Side-chain substitutions in a minibinder against a Gulosibacter response regulator

A phenylalanine on a loop was the landmark of this site on a Gulosibacter response regulator, with lysines nearby and a leucine-rich helix alongside. The binder was an 89-residue minibinder. All structures and outcomes here were computed, so statements about binding are predictions with no measured affinity behind them.

The target sequence, possibly one domain of the protein: MAPTSVVIVEPHLLVREGFSLILGAHPDFSVVGTADSVDAMVPLVNAEHPELLCVAAKFDDGTTVVDALERLLHVEGARPRVLLLTGKRDDEVVEVATRRGVVGVISKFSTPEDIVLAVRAAVRPDAAPAAR

The starting binder: SNLPKGRRMTPADAEDVLRDLSRKMNEYRQAVMRGRKRYDPAEWGRIKREAEEVLERVRRSNPEIYKAVGFYVRYVLKKFEGEFEALLQ

Predicted structure:
Amino acid sequence: MAPTSVVIVEPHLLVREGFSLILGAHPDFSVVGTADSVDAMVPLVNAEHPELLCVAAKFDDGTTVVDALERLLHVEGARPRVLLLTGKRDDEVVEVATRRGVVGVISKFSTPEDIVLAVRAAVRPDAAPAAR
Amino acid sequence: SNLPKGRRMTPADAEDVLRDLSRKMNEYRQAVMRGRKRYDPAEWGRIKREAEEVLERVRRSNPEIYKAVGFYVRYVLKKFEGEFEALLQ
């Protein structure tokens, strides 16, 4: 089975590179690009058509994941699933993003092992409620 | 300072630390990789030492946050050093 194609959209270099390394070390993922802003995300999505975006809650220019979700309504082809990366309490943004259909929320300060487990759960929504 | 006085580091504090270190490391990297500055191992060594000092303060303040922050910082330090040393080949 082909790996899940992933793009990481995160303003902080250390988190962006570290997340890319964490996911790229696992054969079930292929990190096909990174972006540091919502504006840079859009052309990358149109070029790579990723299955999953890992998107920060807030960006240096004042935009948020909500802005990213709005822009994704207008990309060509299938829209990627969105996993929200949080660094601090972003309760209002998280609530709105969840209503807009992000597939999960993950702390960027989780351990590498916990990050991989959470991303795997997010890309397989039908597995998340196992045995209810 | 980047670290809170007399209290446990929070995720917001950690984000500020990562932002500050990221800016310093990336400014140096960009200057070197774009040819505006010659790679100087002694100067890079000072940047690395500063990062390690900050990481030790993070570790003392919040060991759980240190696990993630330390991983990110050390990985990127090693990655950038590899890129700089390739320029010496």
């Amino acid at each position: 089975m082909a790996p899940t194609s992933v793009v990481i959209v995160e303003p902080h270099l250390l988190v962006r590179e570290g997340f890319s390394l964490i996911l790229g070390a696992h054969p079930d993922f292929s990190v096909v690009g990174t972006a540091d802003s919502v504006d840079a995300m859009v052309p990358l999505v149109n070029a790579e058509h990723p299955e999953l975006l890992c998107v920060a809650a807030k960006f240096d220019d004042g935009t948020t994941v909500v802005d990213a979700l709005e822009r994704l309504l207008h990309v060509e082809g299938a829209r990627p699933r969105v996993l929200l990366l949080t660094g601090k309490r972003d309760d209002e943004v998280v609530e709105v993003a969840t209503r807009r259909g992000v597939v999960g929320v993950i702390s960027k300060f989780s351990t590498p092992e916990d990050i991989v487990l959470a991303v795997r759960a997010a890309v397989r929504p039908d597995a998340a409620p196992a045995a209810r | 300072s980047n670290l809170p006085k007399g209290r446990r580091m929070t995720p917001a504090d950690a984000e500020d630390v990562l932002r500050d270190l990221s800016r310093k490391m990336n400014e140096y990297r960009q200057a070197v990789m774009r040819g505006r500055k010659r790679y100087d191992p002694a100067e890079w060594g000072r940047i690395k030492r500063e990062a390690e000092e900050v990481l030790e303060r993070v570790r003392r303040s919040n060991p759980e946050i240190y696990k993630a922050v330390g991983f990110y910082v050390r990985y990127v330090l090693k990655k950038f050093e590899g890129e700089f040393e390739a320029l010496l080949q």

The binder presented helices 1 and 3. Its Pro11, Ala14, Leu18, Ala68 and Val69 surrounded that phenylalanine, target Phe109. Binder Tyr72 lay against target Leu14, Val15 and Gly18 and hydrogen-bonded to the Lys108 backbone, while binder Glu15 and Lys79 formed salt bridges with target Lys108 and Glu17, respectively. Each variant was made from, and compared with, the best design so far, called the parent.

Pro11Ile/Ala68Ser ranked far higher than the start and became the parent. Both positions kept their contact with target Phe109, but Ile11 on helix 1 also reached target Gly87, and Ser68 on helix 3 added a hydrogen bond to the Phe109 backbone. Binder Glu15 gained one to the target Lys88 backbone. A larger hydrophobic group and a small hydroxyl plausibly suited these loops, though their contributions could not be separated.

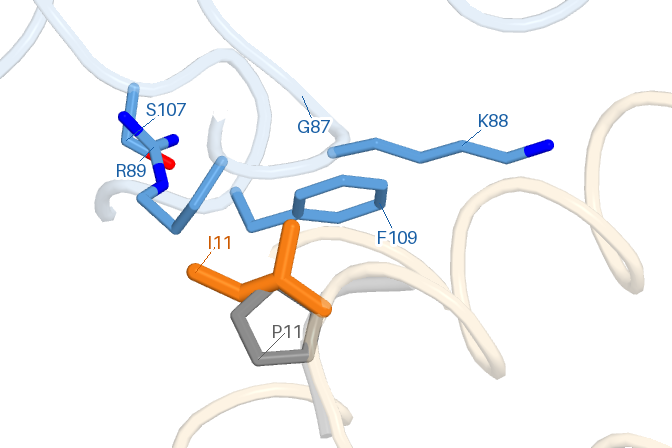
Pro11Ile beside target Gly87, Lys88 and Phe109, with the old side chain in gray, the new one in orange and target residues in blue. Each close-up shows one of several predicted models, with close polar atoms joined by dashes; the text goes by what most predictions agree on, which may be fewer bonds.

Ser22Asn/Tyr72Ser was predicted to impair binding severely. In the parent, Ser22 on helix 1 hydrogen-bonded to the backbone of target Leu13 and Leu14, and Tyr72 bridged the target's helix and loop. The variant could not be placed reliably, so crowding at 22 and a cavity at 72 were only possible explanations.

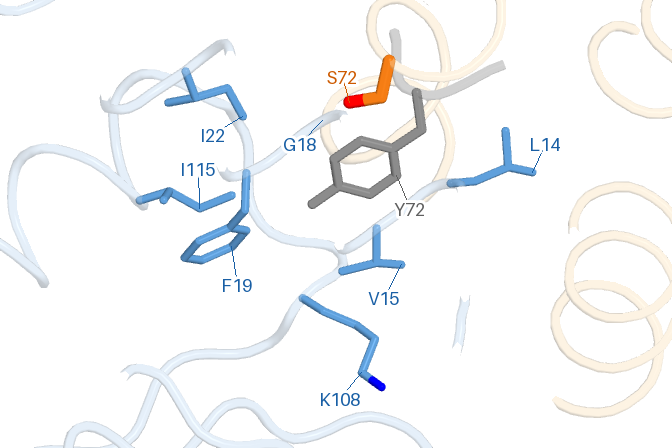
Tyr72Ser, laid onto the earlier design's pose, among target Leu14, Val15, Gly18 and Lys108.

Ala14Gln/Phe80Tyr ranked far lower, and its position on the target was uncertain. Binder Ala14 had rested against target Phe109, and binder Phe80 against target Leu13. Each substitution brought bulk and polarity to a nonpolar contact, and either might have been responsible.

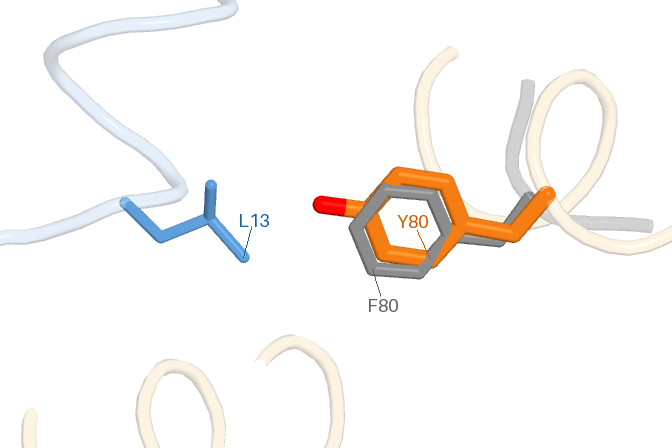
Phe80Tyr, superimposed on the earlier design's pose, next to target Leu13.

Glu15Met/Asn26Gln, both on helix 1, was expected to hurt. Methionine stayed against target His12 and Phe109 but lacked the glutamate's salt bridge to Lys108 and hydrogen bond to the Lys88 backbone. Gln26 let go of target Leu13, and binder Ala14 and Leu18 came away from Phe109. The losses were too scattered to assign to one substitution.

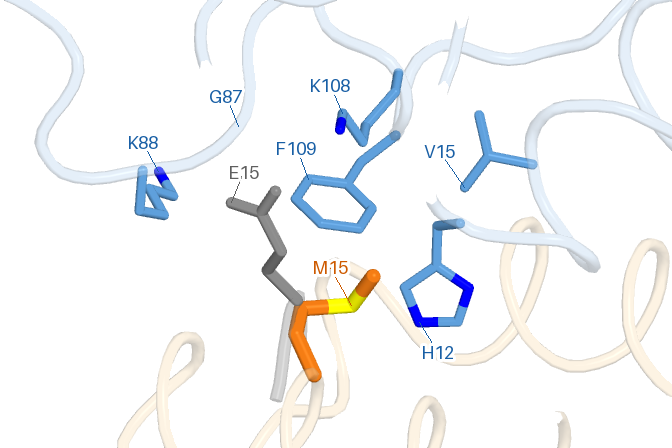
Glu15Met with target His12, Lys88, Lys108 and Phe109.

With Lys24Gln/Phe71His, the design was less likely to bind, by the model. Position 24 made no lasting target contact in either form. Phe71 on helix 3 had covered target Leu21, Ile22 and Pro112, whereas histidine reached only Pro112. A smaller, more polar ring probably suited this hydrophobic patch less well, although an indirect effect from position 24 remained possible.

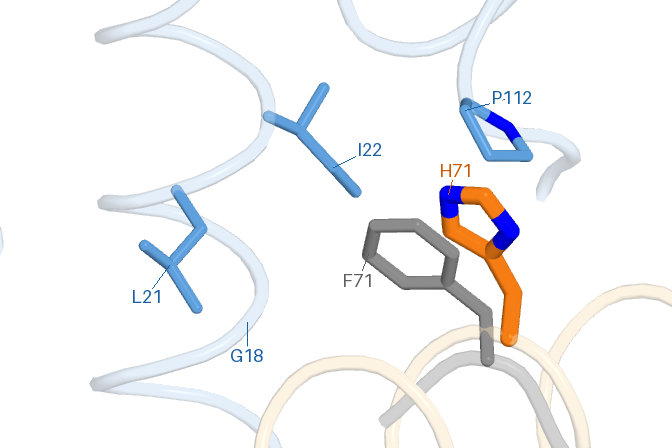
Phe71His near target Leu21, Ile22 and Pro112.

Tyr75Ser was predicted to improve binding and was carried forward. The tyrosine on helix 3 had lain across target Glu17 and Leu21, while serine only grazed the leucine. Binder Phe71 also left that leucine, and binder Tyr72 gained packing against target Lys108. Removing a bulky ring may have let the helix settle more favorably, even at the price of some contact.

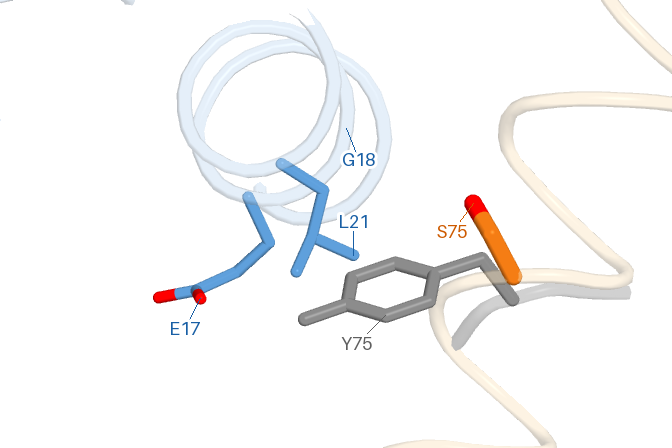
Tyr75Ser opposite target Glu17, Gly18 and Leu21.

Lys67Asn/Ser68Asn ranked far below the new parent. Position 67 on helix 3 lost its contact with target Thr111, while Asn68 kept both the packing and the backbone hydrogen bond at target Phe109. Asparagine might have been awkwardly large there, but the contacts did not explain so steep a fall.

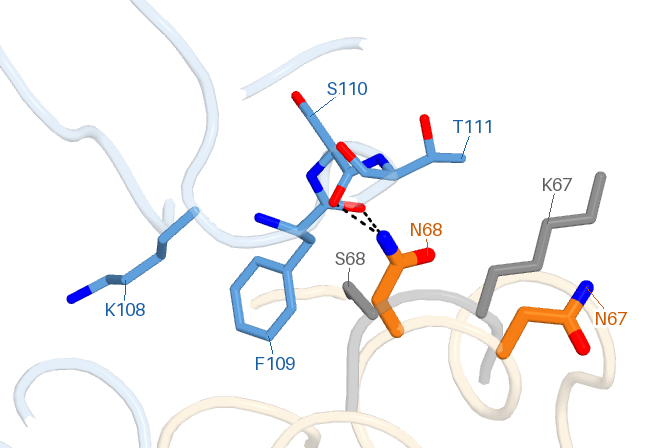
Lys67Asn/Ser68Asn along target Lys108, Phe109, Ser110 and Thr111.

Lys67His, on its own, ranked lower. Histidine touched target Thr111 as lysine had, so the contacts offered no explanation. The lysine's charge, flexibility or greater preference for a helix could have mattered.

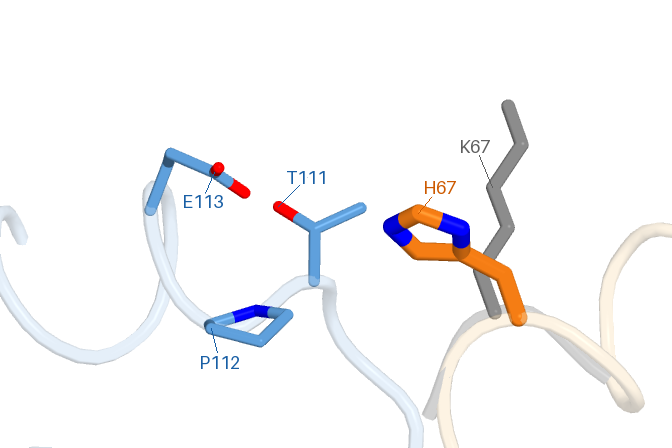
Lys67His beside target Thr111, Pro112 and Glu113.

Ala14Gly/Glu15Asn left predicted binding about the same, and the parent stayed. Gly14 scarcely reached target Phe109, and Asn15 kept that ring but gave up target Lys88 and the Lys108 salt bridge. Meanwhile binder Leu18, Ile65 and Val73 gained contacts with target Val15, Phe109 and Leu14, respectively. Either the salt bridge was worth little or the new nonpolar packing may have made up for it.

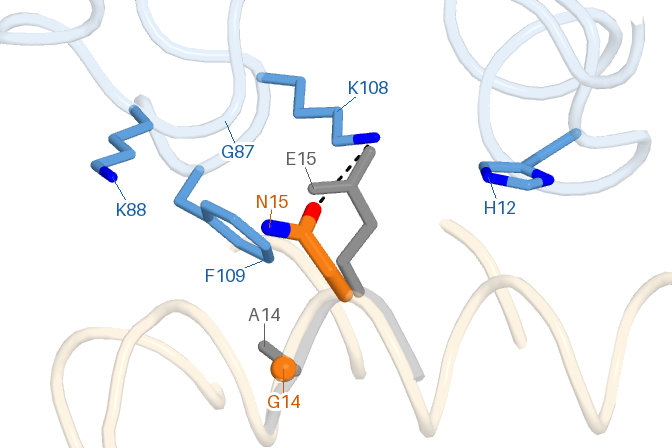
Ala14Gly/Glu15Asn with target His12, Lys88, Lys108 and Phe109.

Lys67Thr/Tyr72Ile was expected to hurt a great deal. Thr67 lost target Thr111. Ile72 retained only target Gly18, giving up Leu14, Val15 and Lys108 along with the backbone hydrogen bond. Isoleucine is hydrophobic but has neither tyrosine's reach nor its hydroxyl, which probably mattered, though position 67 may have shared the blame.

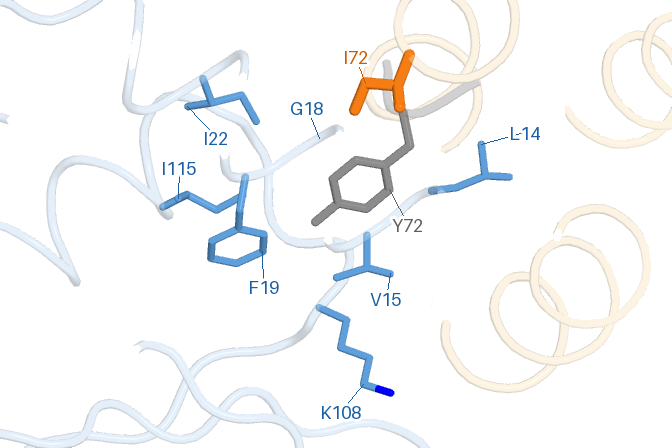
Tyr72Ile among target Leu14, Val15, Gly18 and Lys108.

By the model, Ser22Ile/Tyr72Trp was far less likely to bind. No dependable arrangement of the complex emerged, leaving only the chemistry to reason from. Isoleucine had no hydroxyl to replace serine's bonds to the target Leu13 and Leu14 backbone, and tryptophan may have been too broad for the tyrosine's place.

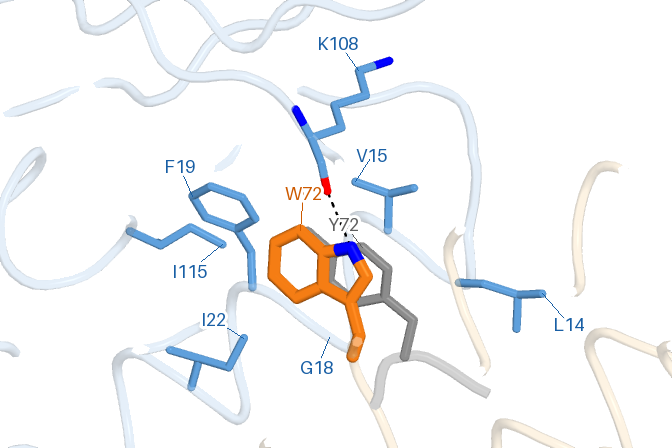
Tyr72Trp with target Leu14, Val15, Gly18, Phe19 and Lys108.

Glu15Asp ranked about level with the parent and was not kept. The shorter acid preserved the salt bridge to target Lys108 and the contacts with Lys88 and Phe109, but lost the hydrogen bond to the Lys88 backbone. That bond seemed dispensable, or was offset as binder Val73 met target Leu14 and binder Phe80 met target Glu17.

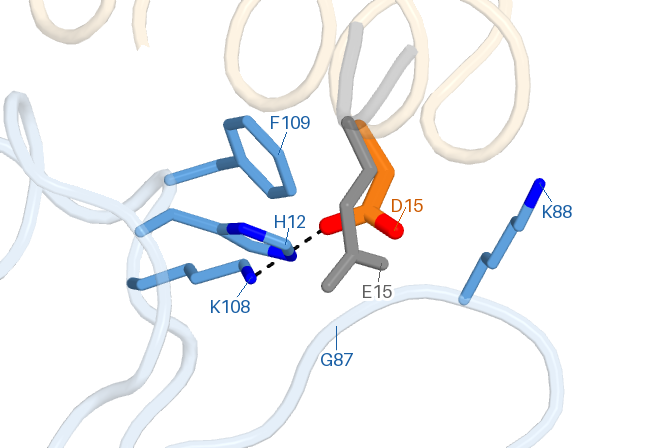
Glu15Asp near target Lys88, Lys108 and Phe109.

Ile11Phe was predicted to impair binding. The ring still met target Phe109 but touched Lys88 in place of Gly87. Binder Glu15 lost its packing against that lysine and lay close to the like charge of target Asp90. The larger side chain may have nudged this end of helix 1 into a poorer fit.

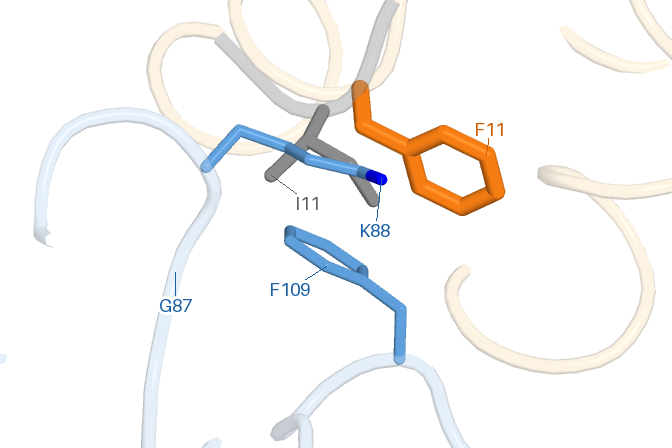
Ile11Phe beside target Gly87, Lys88 and Phe109.

Leu18Tyr, on helix 1, ranked far lower. Tyrosine kept the leucine's contacts with target Leu14 and Phe109 and added Val15. Around it, however, binder Glu15 lost its salt bridge, binder Arg19 left target His12, and binder Tyr72 gained target Phe19 but lost Leu14. This looked like overfilling, with a large, polar-tipped ring displacing its neighbors at the center of the interface.

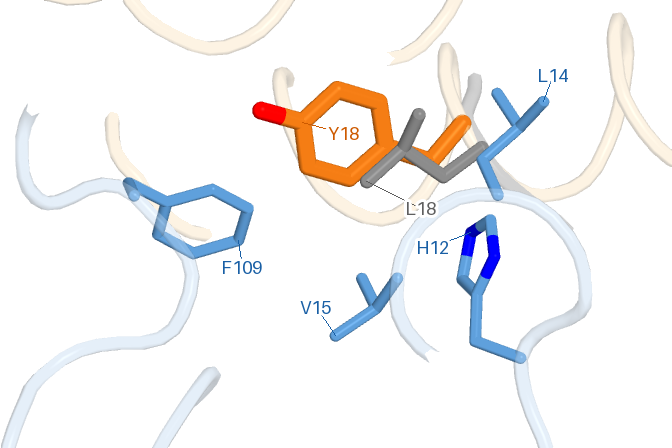
Leu18Tyr among target His12, Leu14, Val15 and Phe109.

Arg19Lys/Phe71Tyr made little difference to predicted binding and was not carried forward. Lys19 on helix 1 rested against target His12 as arginine had, without sitting close to the like charge of target Lys88. Tyr71 kept the contacts with target Ile22 and Pro112. Retaining a positive charge at one position and a six-membered ring at the other probably preserved the fit.

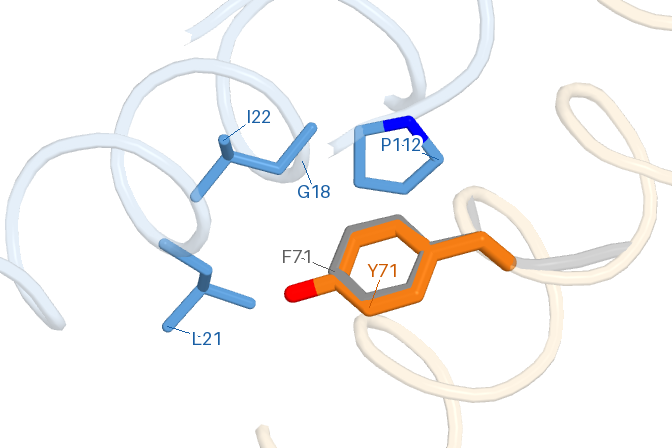
Phe71Tyr near target Leu21, Ile22 and Pro112.

Leu21Val/Met25Ile, on the binder's helix 1, was less likely to bind in the model. Both original side chains had leaned on target Leu14. Val21 still did, but Ile25 only brushed it, and binder Ser22 lost its hydrogen bond to that leucine's backbone and its packing against target Leu13. The pair may have unseated the serine between them, though neither substitution could be singled out.

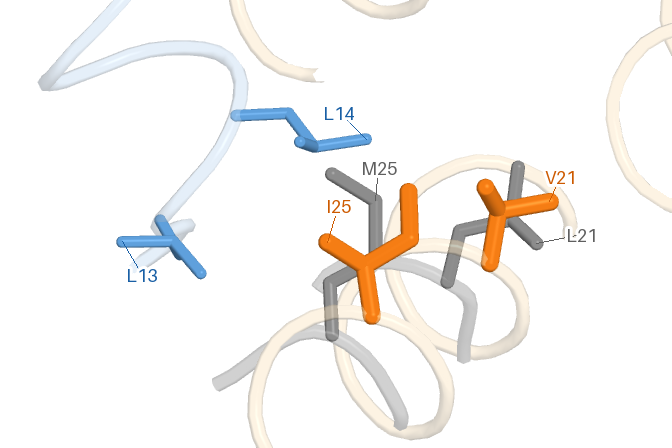
Leu21Val/Met25Ile facing target Leu13 and Leu14.

Tyr72Ser, this time alone, was expected to hurt badly. Serine made only glancing contact with target Leu14 and Gly18 and lost Val15, Lys108 and the backbone hydrogen bond. Binder Ala14, Arg19 and Ser22 each lost a contact too, and a new bond from binder Ser68 to the target Ser110 backbone did not compensate. This variant isolated the tyrosine's importance and suggested that it helped seat both helices.

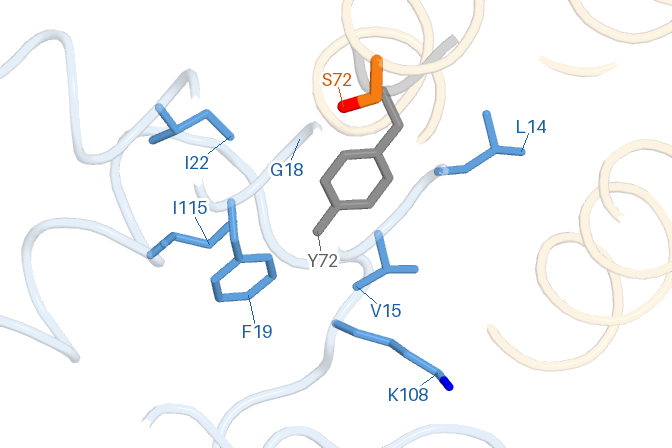
Tyr72Ser with target Leu14, Val15, Gly18 and Lys108.

Ala14Gly/Met25Val ranked higher and was kept. Both helix 1 positions gave up packing: Gly14 hardly reached target Phe109, and Val25 left target Leu14 and just grazed Leu13. Elsewhere, binder Leu18, Ile65 and Phe80 gained target Val15, Phe109 and Glu17, respectively, while binder Glu15 and Lys67 came away from target Lys88 and Thr111. Smaller residues may have let their neighbors close in. The Leu18 and Ile65 gains had also appeared with Ala14Gly/Glu15Asn, hinting that glycine permitted that repacking, but the better rank belonged to the pair.

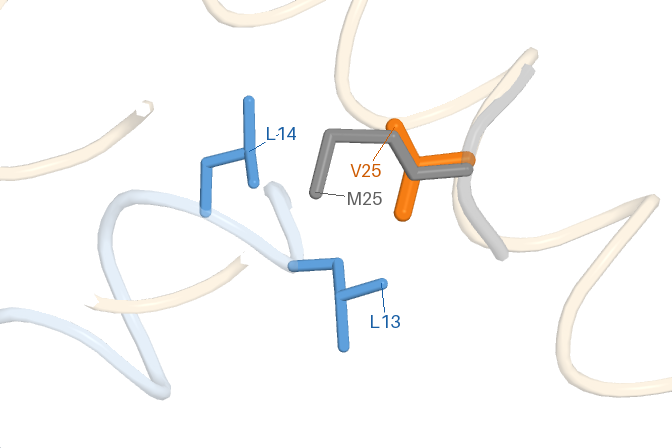
Met25Val beside target Leu13 and Leu14.

The best design overall carried Pro11Ile/Ala14Gly/Met25Val/Ala68Ser/Tyr75Ser. It ranked far above the start, and its interface was predicted with confidence.

Its sequence: SNLPKGRRMTIADGEDVLRDLSRKVNEYRQAVMRGRKRYDPAEWGRIKREAEEVLERVRRSNPEIYKSVGFYVRSVLKKFEGEFEALLQ

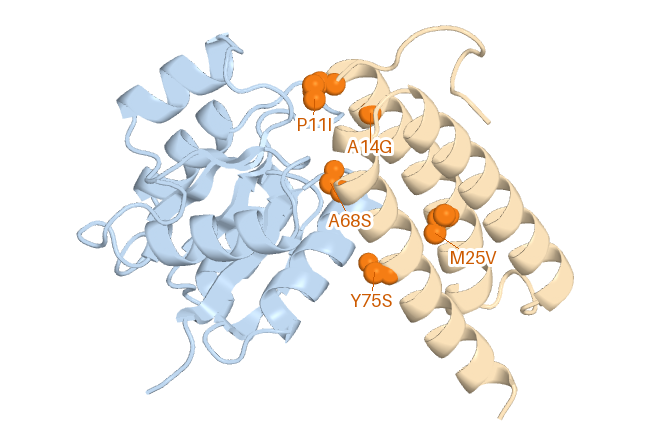
The whole final complex, with the target in pale blue, the binder in pale orange and the side chains that differ from the start as orange spheres.

The predictions favored a binder that enclosed target Phe109 with small or medium-sized side chains: Ile11, Glu15 and Leu18 from helix 1, and Ile65, Ser68 and Val69 from helix 3. Binder Tyr72 was the clearest anchor, with its ring on target Leu14, Val15 and Gly18 and a hydrogen bond to the Lys108 backbone. Small hydroxyl side chains at binder positions 22 and 68 also bonded to the target backbone, although neither position was varied alone. Around these, the favored designs had a six-membered ring at 71 over target Ile22 and Pro112, phenylalanine at 80 against target Leu13, and Lys79 paired with target Glu17. Position 15 accepted either acid, and its salt bridge was absent from the final interface.

The predictions argued against replacing binder Tyr72, putting aromatic rings at 11 or 18, or exchanging Lys67. Less certainly, since these came in pairs, they disfavored histidine at 71 and added bulk and polarity at 14 or 80. They preferred less bulk at 75, and at 14 and 25 together, where giving up direct contact seemed to let the rest of the interface fit better.